Antibody Mutants Against a Heavy-Metal-Associated Domain

The target is a heavy-metal-associated domain-containing protein from Eubacteriales: MKKKITITGMNCGHCVARVKGIFEENNKVNNVEVMLEGSYVLLDSTLSDEEIVKILGEDYPVVSIEELLA
The starting antibody Fv, heavy chain H: and light chain L:, each numbered sequentially: VH: QVQLQESGPGLVKPSQTLSLTCTVSGYSITSGADDNWIRQHPGKGLEWIGYIFSIENIAYNPSLKSRVTISRDTSKNQFSLKLSSVTAADTAVYYCARYAGNDWYWGQGTLVTVSS VL: DVVMTQSPLSLPVTLGQPASISCRSSQSLLLNEGYSPLEWFQQRPGQSPRLLIYGASNRASGVPDRFSGSGSGTDFTLKISRVEAEDVGVYYCYQYLPKSPTFGQGTKLEIK

Modelled complex:
Amino acid sequence: MKKKITITGMNCGHCVARVKGIFEENNKVNNVEVMLEGSYVLLDSTLSDEEIVKILGEDYPVVSIEELLA
Amino acid sequence: QVQLQESGPGLVKPSQTLSLTCTVSGYSITSGADDNWIRQHPGKGLEWIGYIFSIENIAYNPSLKSRVTISRDTSKNQFSLKLSSVTAADTAVYYCARYAGNDWYWGQGTLVTVSS
Amino acid sequence: DVVMTQSPLSLPVTLGQPASISCRSSQSLLLNEGYSPLEWFQQRPGQSPRLLIYGASNRASGVPDRFSGSGSGTDFTLKISRVEAEDVGVYYCYQYLPKSPTFGQGTKLEIK
Repeated sequence: MKKKITITGMNCGHCVARVKGIFEENNKVNNVEVMLEGSYVLLDSTLSDEEIVKILGEDYPVVSIEELLA
Repeated sequence: QVQLQESGPGLVKPSQTLSLTCTVSGYSITSGADDNWIRQHPGKGLEWIGYIFSIENIAYNPSLKSRVTISRDTSKNQFSLKLSSVTAADTAVYYCARYAGNDWYWGQGTLVTVSS
Repeated sequence: DVVMTQSPLSLPVTLGQPASISCRSSQSLLLNEGYSPLEWFQQRPGQSPRLLIYGASNRASGVPDRFSGSGSGTDFTLKISRVEAEDVGVYYCYQYLPKSPTFGQGTKLEIK
């Protein structure tokens, strides 16, 4: 399941690396790309929307989650 | 202009806890900034100790993780390092450093000697 | 942990000549299209480190244009087009993949 997750709180390259690492630690994640411009994550995973919000925590509030076609 | 200054004892006895505070002045970001501790052993290279981004996002060097705590007091614009159970091997210059806005701001460093 | 290996460790250079420092990581540092979590620092004798390059290739504020960075994946290079006396010091590469940022061993640049 591929999703686009728009977040806030991601302001620099260190946050890009941190957000990518948060998802890469999870065994339900197949692929993750983090885009500083536009502040979003492209995620290929079996995670639910609720799990995604929890993983990102209060540091990276979720604005929206869009399901993407392969 | 962001300025960082380390403070704390320059001499610590073995088995005690090394405790340092970094005071940040000038520009003050409490979110979106990584507050780091980095040390440099005499005549050697830089070693990253850890950072605090938030209470939810703190990271430590795996080799030090069992002995290190980093914390932040945003009301005082300070962050701190505690390193427990020190030995002579912990003698180093300790730097505090803030990463924000694709820039780094370093303190001038403070020598901490571990000796009886 | 990601190991950062610098080459050379000692770099004597004649004033006005170019210098090149290599940094190799034990795993790929590519995060997204072209962005690399790789920074270069300069530490002059008796001073704190300062940032030279971020994202592998972007000069930090106030850094002279004789400094440039390049590379991606596992191989990175810092170049100084014409070495000046003020460039004496130790140069470190630094990676910040999450949870365990690491420095290279350092390259000591000297004027011969």
Every structure and every verdict on binding here is computed, resting on a score of a modelled interface, and none is measured.

1. The first mutant carries two changes, H:G101Y in CDR-H3 and L:N32S in CDR-L1. H:G101 has no steady target contact; L:N32 hydrogen-bonds to the backbone of target V34 and lies against M35. The mutant ranks level with the baseline, which stays. H:Y101 now rests on target N11, while L:S32 keeps the V34 bond and touches E33. The small gains and losses probably offset each other.

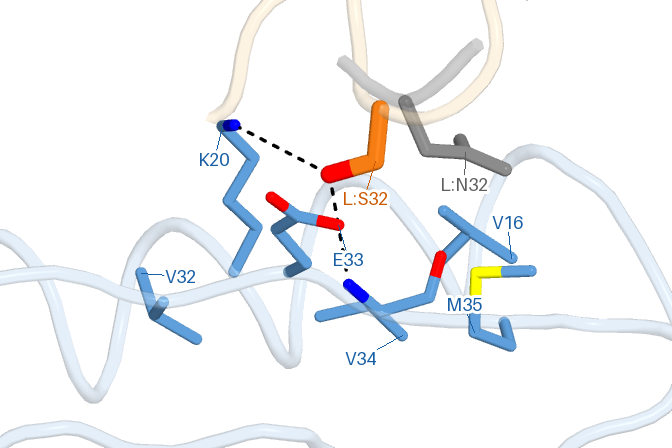
L:N32S, with the old side chain in gray, the new one in orange and target residues, including V34 and M35, in blue. Each close-up shows one of several predicted models, with close polar atoms joined by dashes; a bond that most other predictions lack is treated as absent in the text.

2. H:N57E alters CDR-H2, where H:N57 lies against target R18 and hydrogen-bonds to D59. This mutant is predicted to impair binding, and the baseline is kept. H:E57 still touches R18 but loses the bond to D59, and H:Y51 no longer lies against R18. A likely reason is charge: glutamate brings a negative group towards acidic D59.

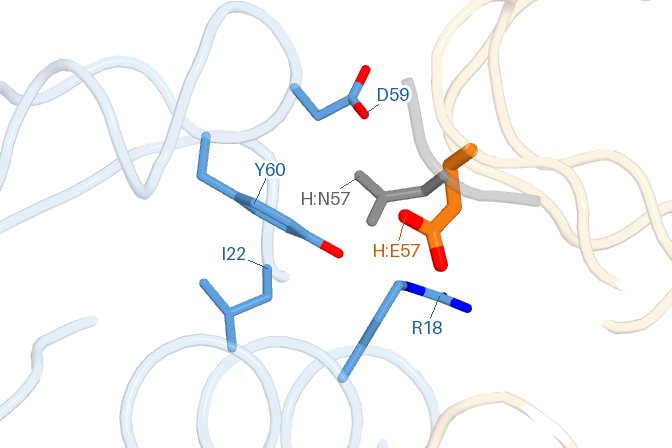
H:N57E beside target R18, I22, D59 and Y60.

3. H:F53E, also in CDR-H2, replaces an aromatic ring that rests on target C15, R18, D59 and Y60. The mutant ranks far worse, so the baseline does not change. The model no longer places it with confidence, leaving no new contacts to read. Glutamate gives up the broad nonpolar ring and adds negative charge near D59, which probably explains the drop.

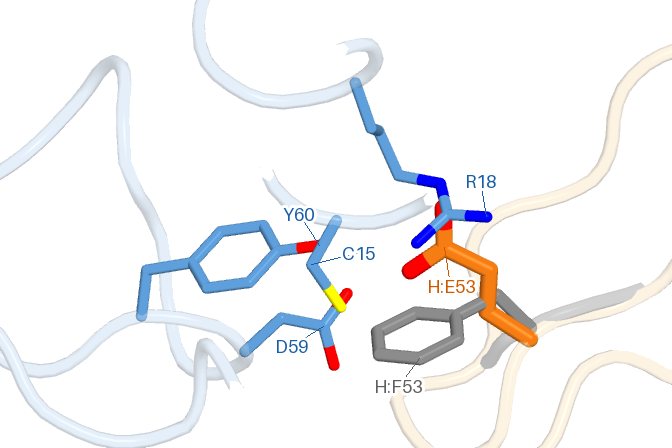
H:F53E laid onto the baseline's pose, near target C15, R18, D59 and Y60.

4. H:S54E changes the neighbouring CDR-H2 residue, whose serine hydrogen-bonds to target D59. Predicted binding is essentially unchanged, and the baseline stays. H:E54 lies against D59 without that bond, while the backbones of H:I55, H:E56 and H:N57 now hydrogen-bond to D59. These new bonds may make up for placing one acid beside another.

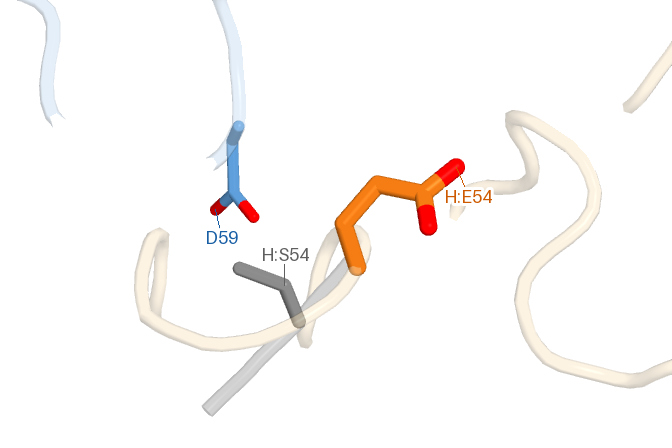
H:S54E beside target D59.

5. Two changes come together here: H:Y99R in CDR-H3 and L:N32S in CDR-L1. H:Y99 lies against target C12 and H14; L:N32 bonds to the V34 backbone and touches M35. The pair is predicted to improve binding and becomes the new baseline. H:R99 hydrogen-bonds to H14, though it sits near the like charge of R18. L:S32 keeps its V34 bond, and L:E33 gains contacts with M35 and L36, including a bond to the L36 backbone. H:D34 loses its bond to H14, and H:W104 its contact there. The new polar contacts may outweigh these losses, but the two changes are not separated.

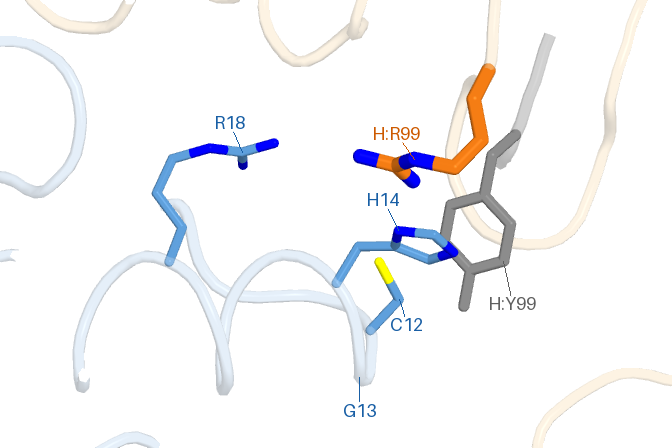
H:Y99R near target C12, G13, H14 and R18.

6. H:Y51H returns to CDR-H2, where the tyrosine both hydrogen-bonds to target R18 and lies against it. The mutant ranks far worse, and the baseline holds. No reliable placement remains from which to read contacts. Histidine has a smaller ring and can carry positive charge, so it is probably a poorer partner for arginine.

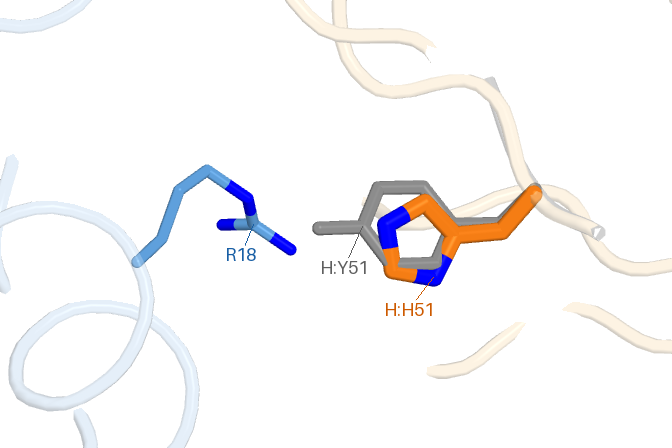
H:Y51H laid onto the baseline's pose, near target R18.

7. L:Y35L is a change in CDR-L1, at a tyrosine with no steady target contact in the current baseline. It is predicted to improve binding, and the mutant becomes the baseline. L:L35 now rests on target L36, and L:P98 gains contact with A17. Leucine probably suits this spot because it sets one nonpolar side chain against another.

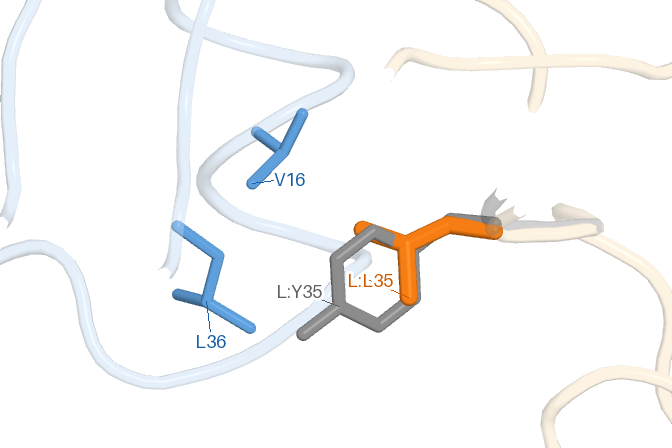
L:Y35L near target V16 and L36.

8. Three changes are combined: H:D34Y in CDR-H1, H:G101R in CDR-H3 and L:Y96H in CDR-L3. H:D34 forms a salt bridge with target R18, H:G101 only grazes C12 and H14, and L:Y96 lies against G13, H14 and A17. The mutant ranks far worse and is not carried forward. Its placement is too uncertain to show new contacts. Losing the negative partner of R18 could contribute, but this mutant cannot divide the blame.

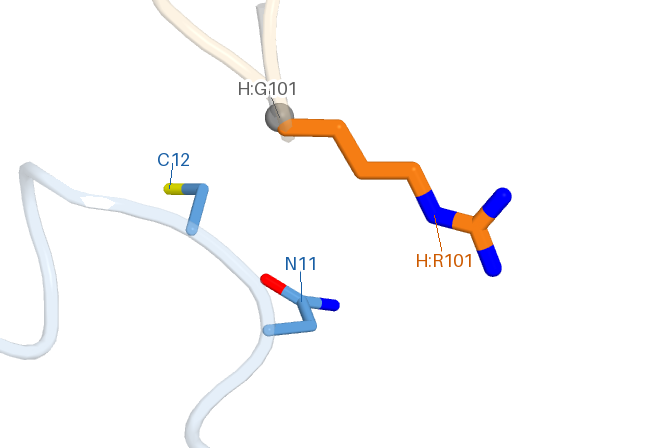
H:G101R laid onto the baseline's pose, near target N11 and C12.

9. L:Y96D tests CDR-L3 alone, replacing the tyrosine that covers target G13, H14 and A17. Predicted binding is strongly impaired, and the baseline remains. L:D96 hydrogen-bonds to H14 and touches it, but contact with G13 and A17 is gone. The pose shifts, and H:E56 and H:N57 lose contacts on the far side of the interface. Aspartate is probably too small and polar to replace the aromatic surface.

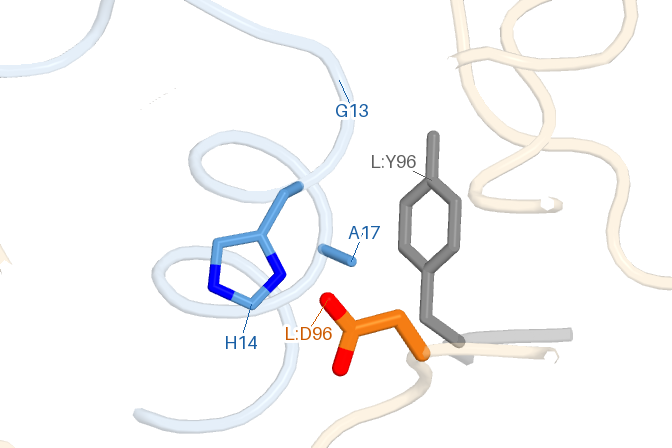
L:Y96D near target G13, H14 and A17.

10. H:S54D puts the shorter acid at the CDR-H2 serine that hydrogen-bonds to target D59. This mutant falls far below the baseline, which is retained. H:D54 sits near D59 as a like charge, H:Y51 loses its contacts with R18, and H:E56 loses its bond to the E58 backbone. Repulsion is a plausible cause but not a full one, since H:S54E ranked level with its own baseline.

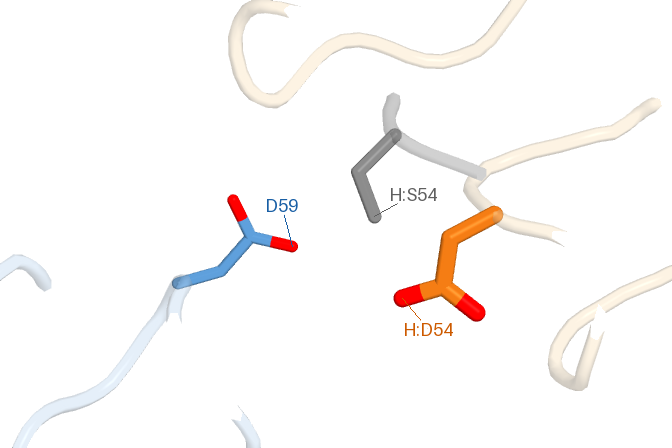
H:S54D beside target D59.

11. Three changes arrive together: H:G101Y and H:N102Y in CDR-H3, and L:P37A in CDR-L1. H:G101 only grazes target C12 and H14, H:N102 only grazes C12, and L:P37 has no steady contact. The mutant ranks better and becomes the baseline. H:Y101 rests on N11 and C12; H:Y102 lies against C12 and H14 and bonds to the G13 backbone. L:A37 still makes no steady contact. The larger aromatic side chains probably help by covering more of the target, though their shares are not isolated.

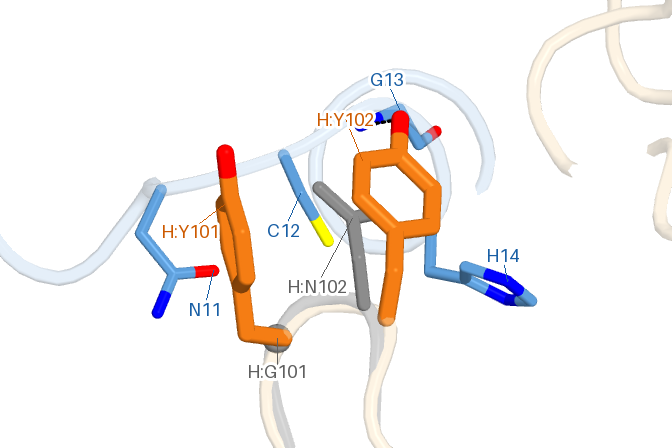
H:G101Y and H:N102Y near target N11, C12, G13 and H14.

12. H:D34S isolates the CDR-H1 aspartate that forms a salt bridge with target R18. Predicted binding drops sharply, and the baseline stays. The model finds no trustworthy placement for the mutant. Serine is polar but uncharged, so it cannot replace the salt bridge, the likeliest reason for the loss.

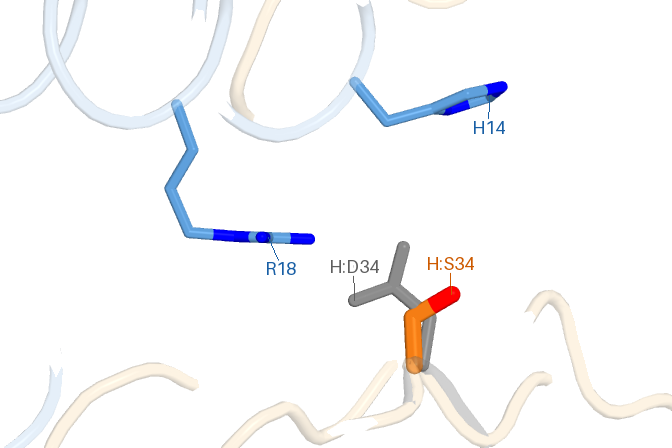
H:D34S laid onto the baseline's pose, near target H14 and R18.

13. H:E56T addresses a CDR-H2 glutamate that hydrogen-bonds to the backbone of target E58 while sitting near the like charges of E58 and D59. The mutant ranks about even, and the baseline is kept. H:T56 makes only slight contact with D59. Losing a bond and relieving repulsion probably cancel out.

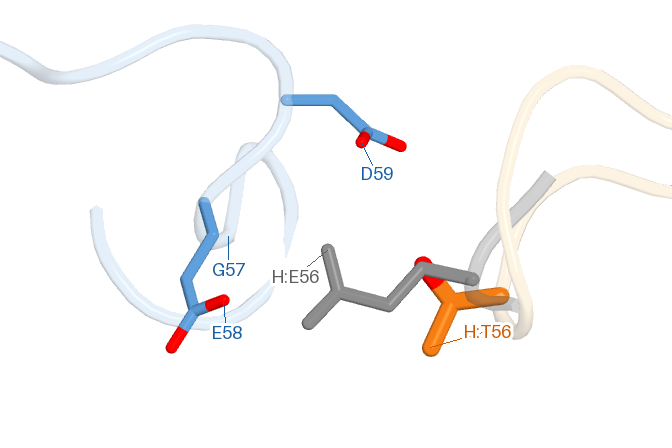
H:E56T near target G57, E58 and D59.

14. H:E56P, H:Y101P and L:L35I are made together. H:E56 has the contacts just described, H:Y101 rests on target N11 and C12, and L:L35 rests on L36. The mutant ranks worse, leaving the baseline in place. H:P56 has no steady contact, H:P101 keeps only C12, and L:I35 still touches L36. H:Y102 also exchanges its G13 backbone bond for one to N11 and leaves H14. Reduced CDR-H3 contact may matter, but no single change can be blamed.

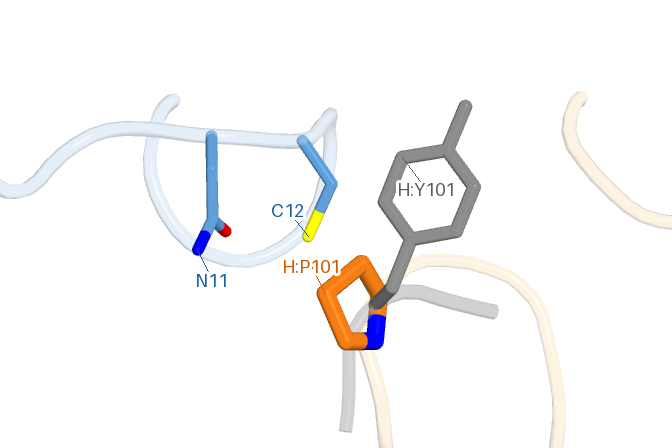
H:Y101P near target N11 and C12.

15. H:D34W in CDR-H1 is paired with L:E39H in CDR-L1. H:D34 holds its salt bridge with target R18, and L:E39 hydrogen-bonds to H14. The pair ranks far worse, and the baseline is unchanged. Again, no dependable placement is available. Tryptophan cannot supply the lost negative charge, which fits the result of H:D34S, although L:E39H may also contribute.

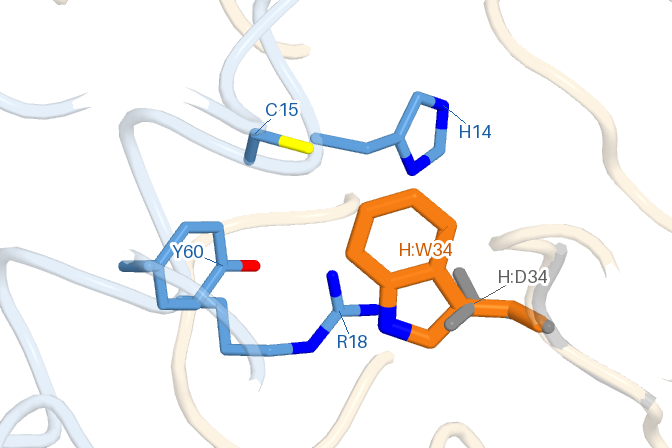
H:D34W laid onto the baseline's pose, near target H14, C15, R18 and Y60.

16. H:N57D in CDR-H2 is joined by L:K99N in CDR-L3. H:N57 touches target R18 and bonds to D59; L:K99 has only slight contact with E25. The mutant is predicted to impair binding severely, so the baseline stands. Its modelled placement is not reliable. Another acid near D59 is a probable problem, as with H:N57E, but the effect of L:K99N is unknown.

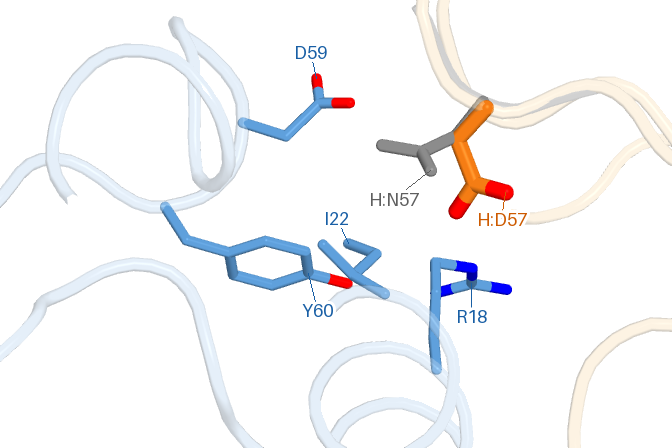
H:N57D laid onto the baseline's pose, near target R18, I22, D59 and Y60.

The best design is the mutant from trial 11, which ranks far better than the start and carries H:Y99R, H:G101Y, H:N102Y, L:N32S, L:Y35L and L:P37A: VH: QVQLQESGPGLVKPSQTLSLTCTVSGYSITSGADDNWIRQHPGKGLEWIGYIFSIENIAYNPSLKSRVTISRDTSKNQFSLKLSSVTAADTAVYYCARRAYYDWYWGQGTLVTVSS VL: DVVMTQSPLSLPVTLGQPASISCRSSQSLLLSEGLSALEWFQQRPGQSPRLLIYGASNRASGVPDRFSGSGSGTDFTLKISRVEAEDVGVYYCYQYLPKSPTFGQGTKLEIK

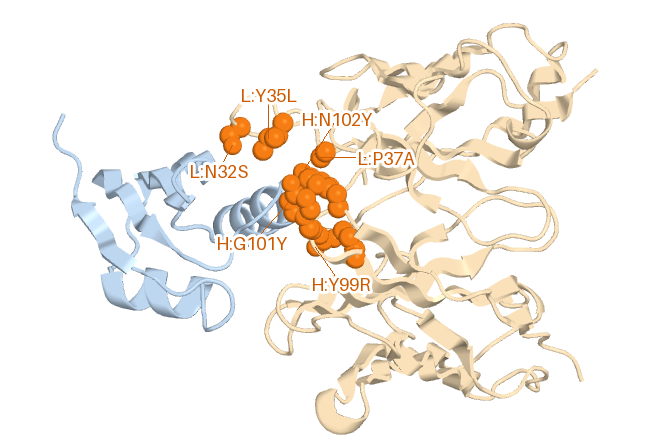
The whole final complex, with the target in pale blue, the binder in pale orange and side chains that differ from the start as orange spheres.

What this target wants, as far as the predictions favor anything, is a negative side chain at H:34 and a tyrosine at H:51, both meeting target R18. An aromatic ring suits H:53, beside R18, D59 and Y60, and another suits L:96, over G13, H14 and A17. Near acidic E58 and D59, neutral polar side chains are the safer choice: asparagine at H:57 and serine at H:54. Aspartate is to be avoided at H:54, though glutamate is tolerated there, and H:56 accepts threonine as readily as glutamate. Tyrosines at H:101 and H:102 are favored as a pair along N11 to H14, and leucine at L:35 meets L36. Arginine at H:99 with serine at L:32 is also favored, but their separate effects remain open.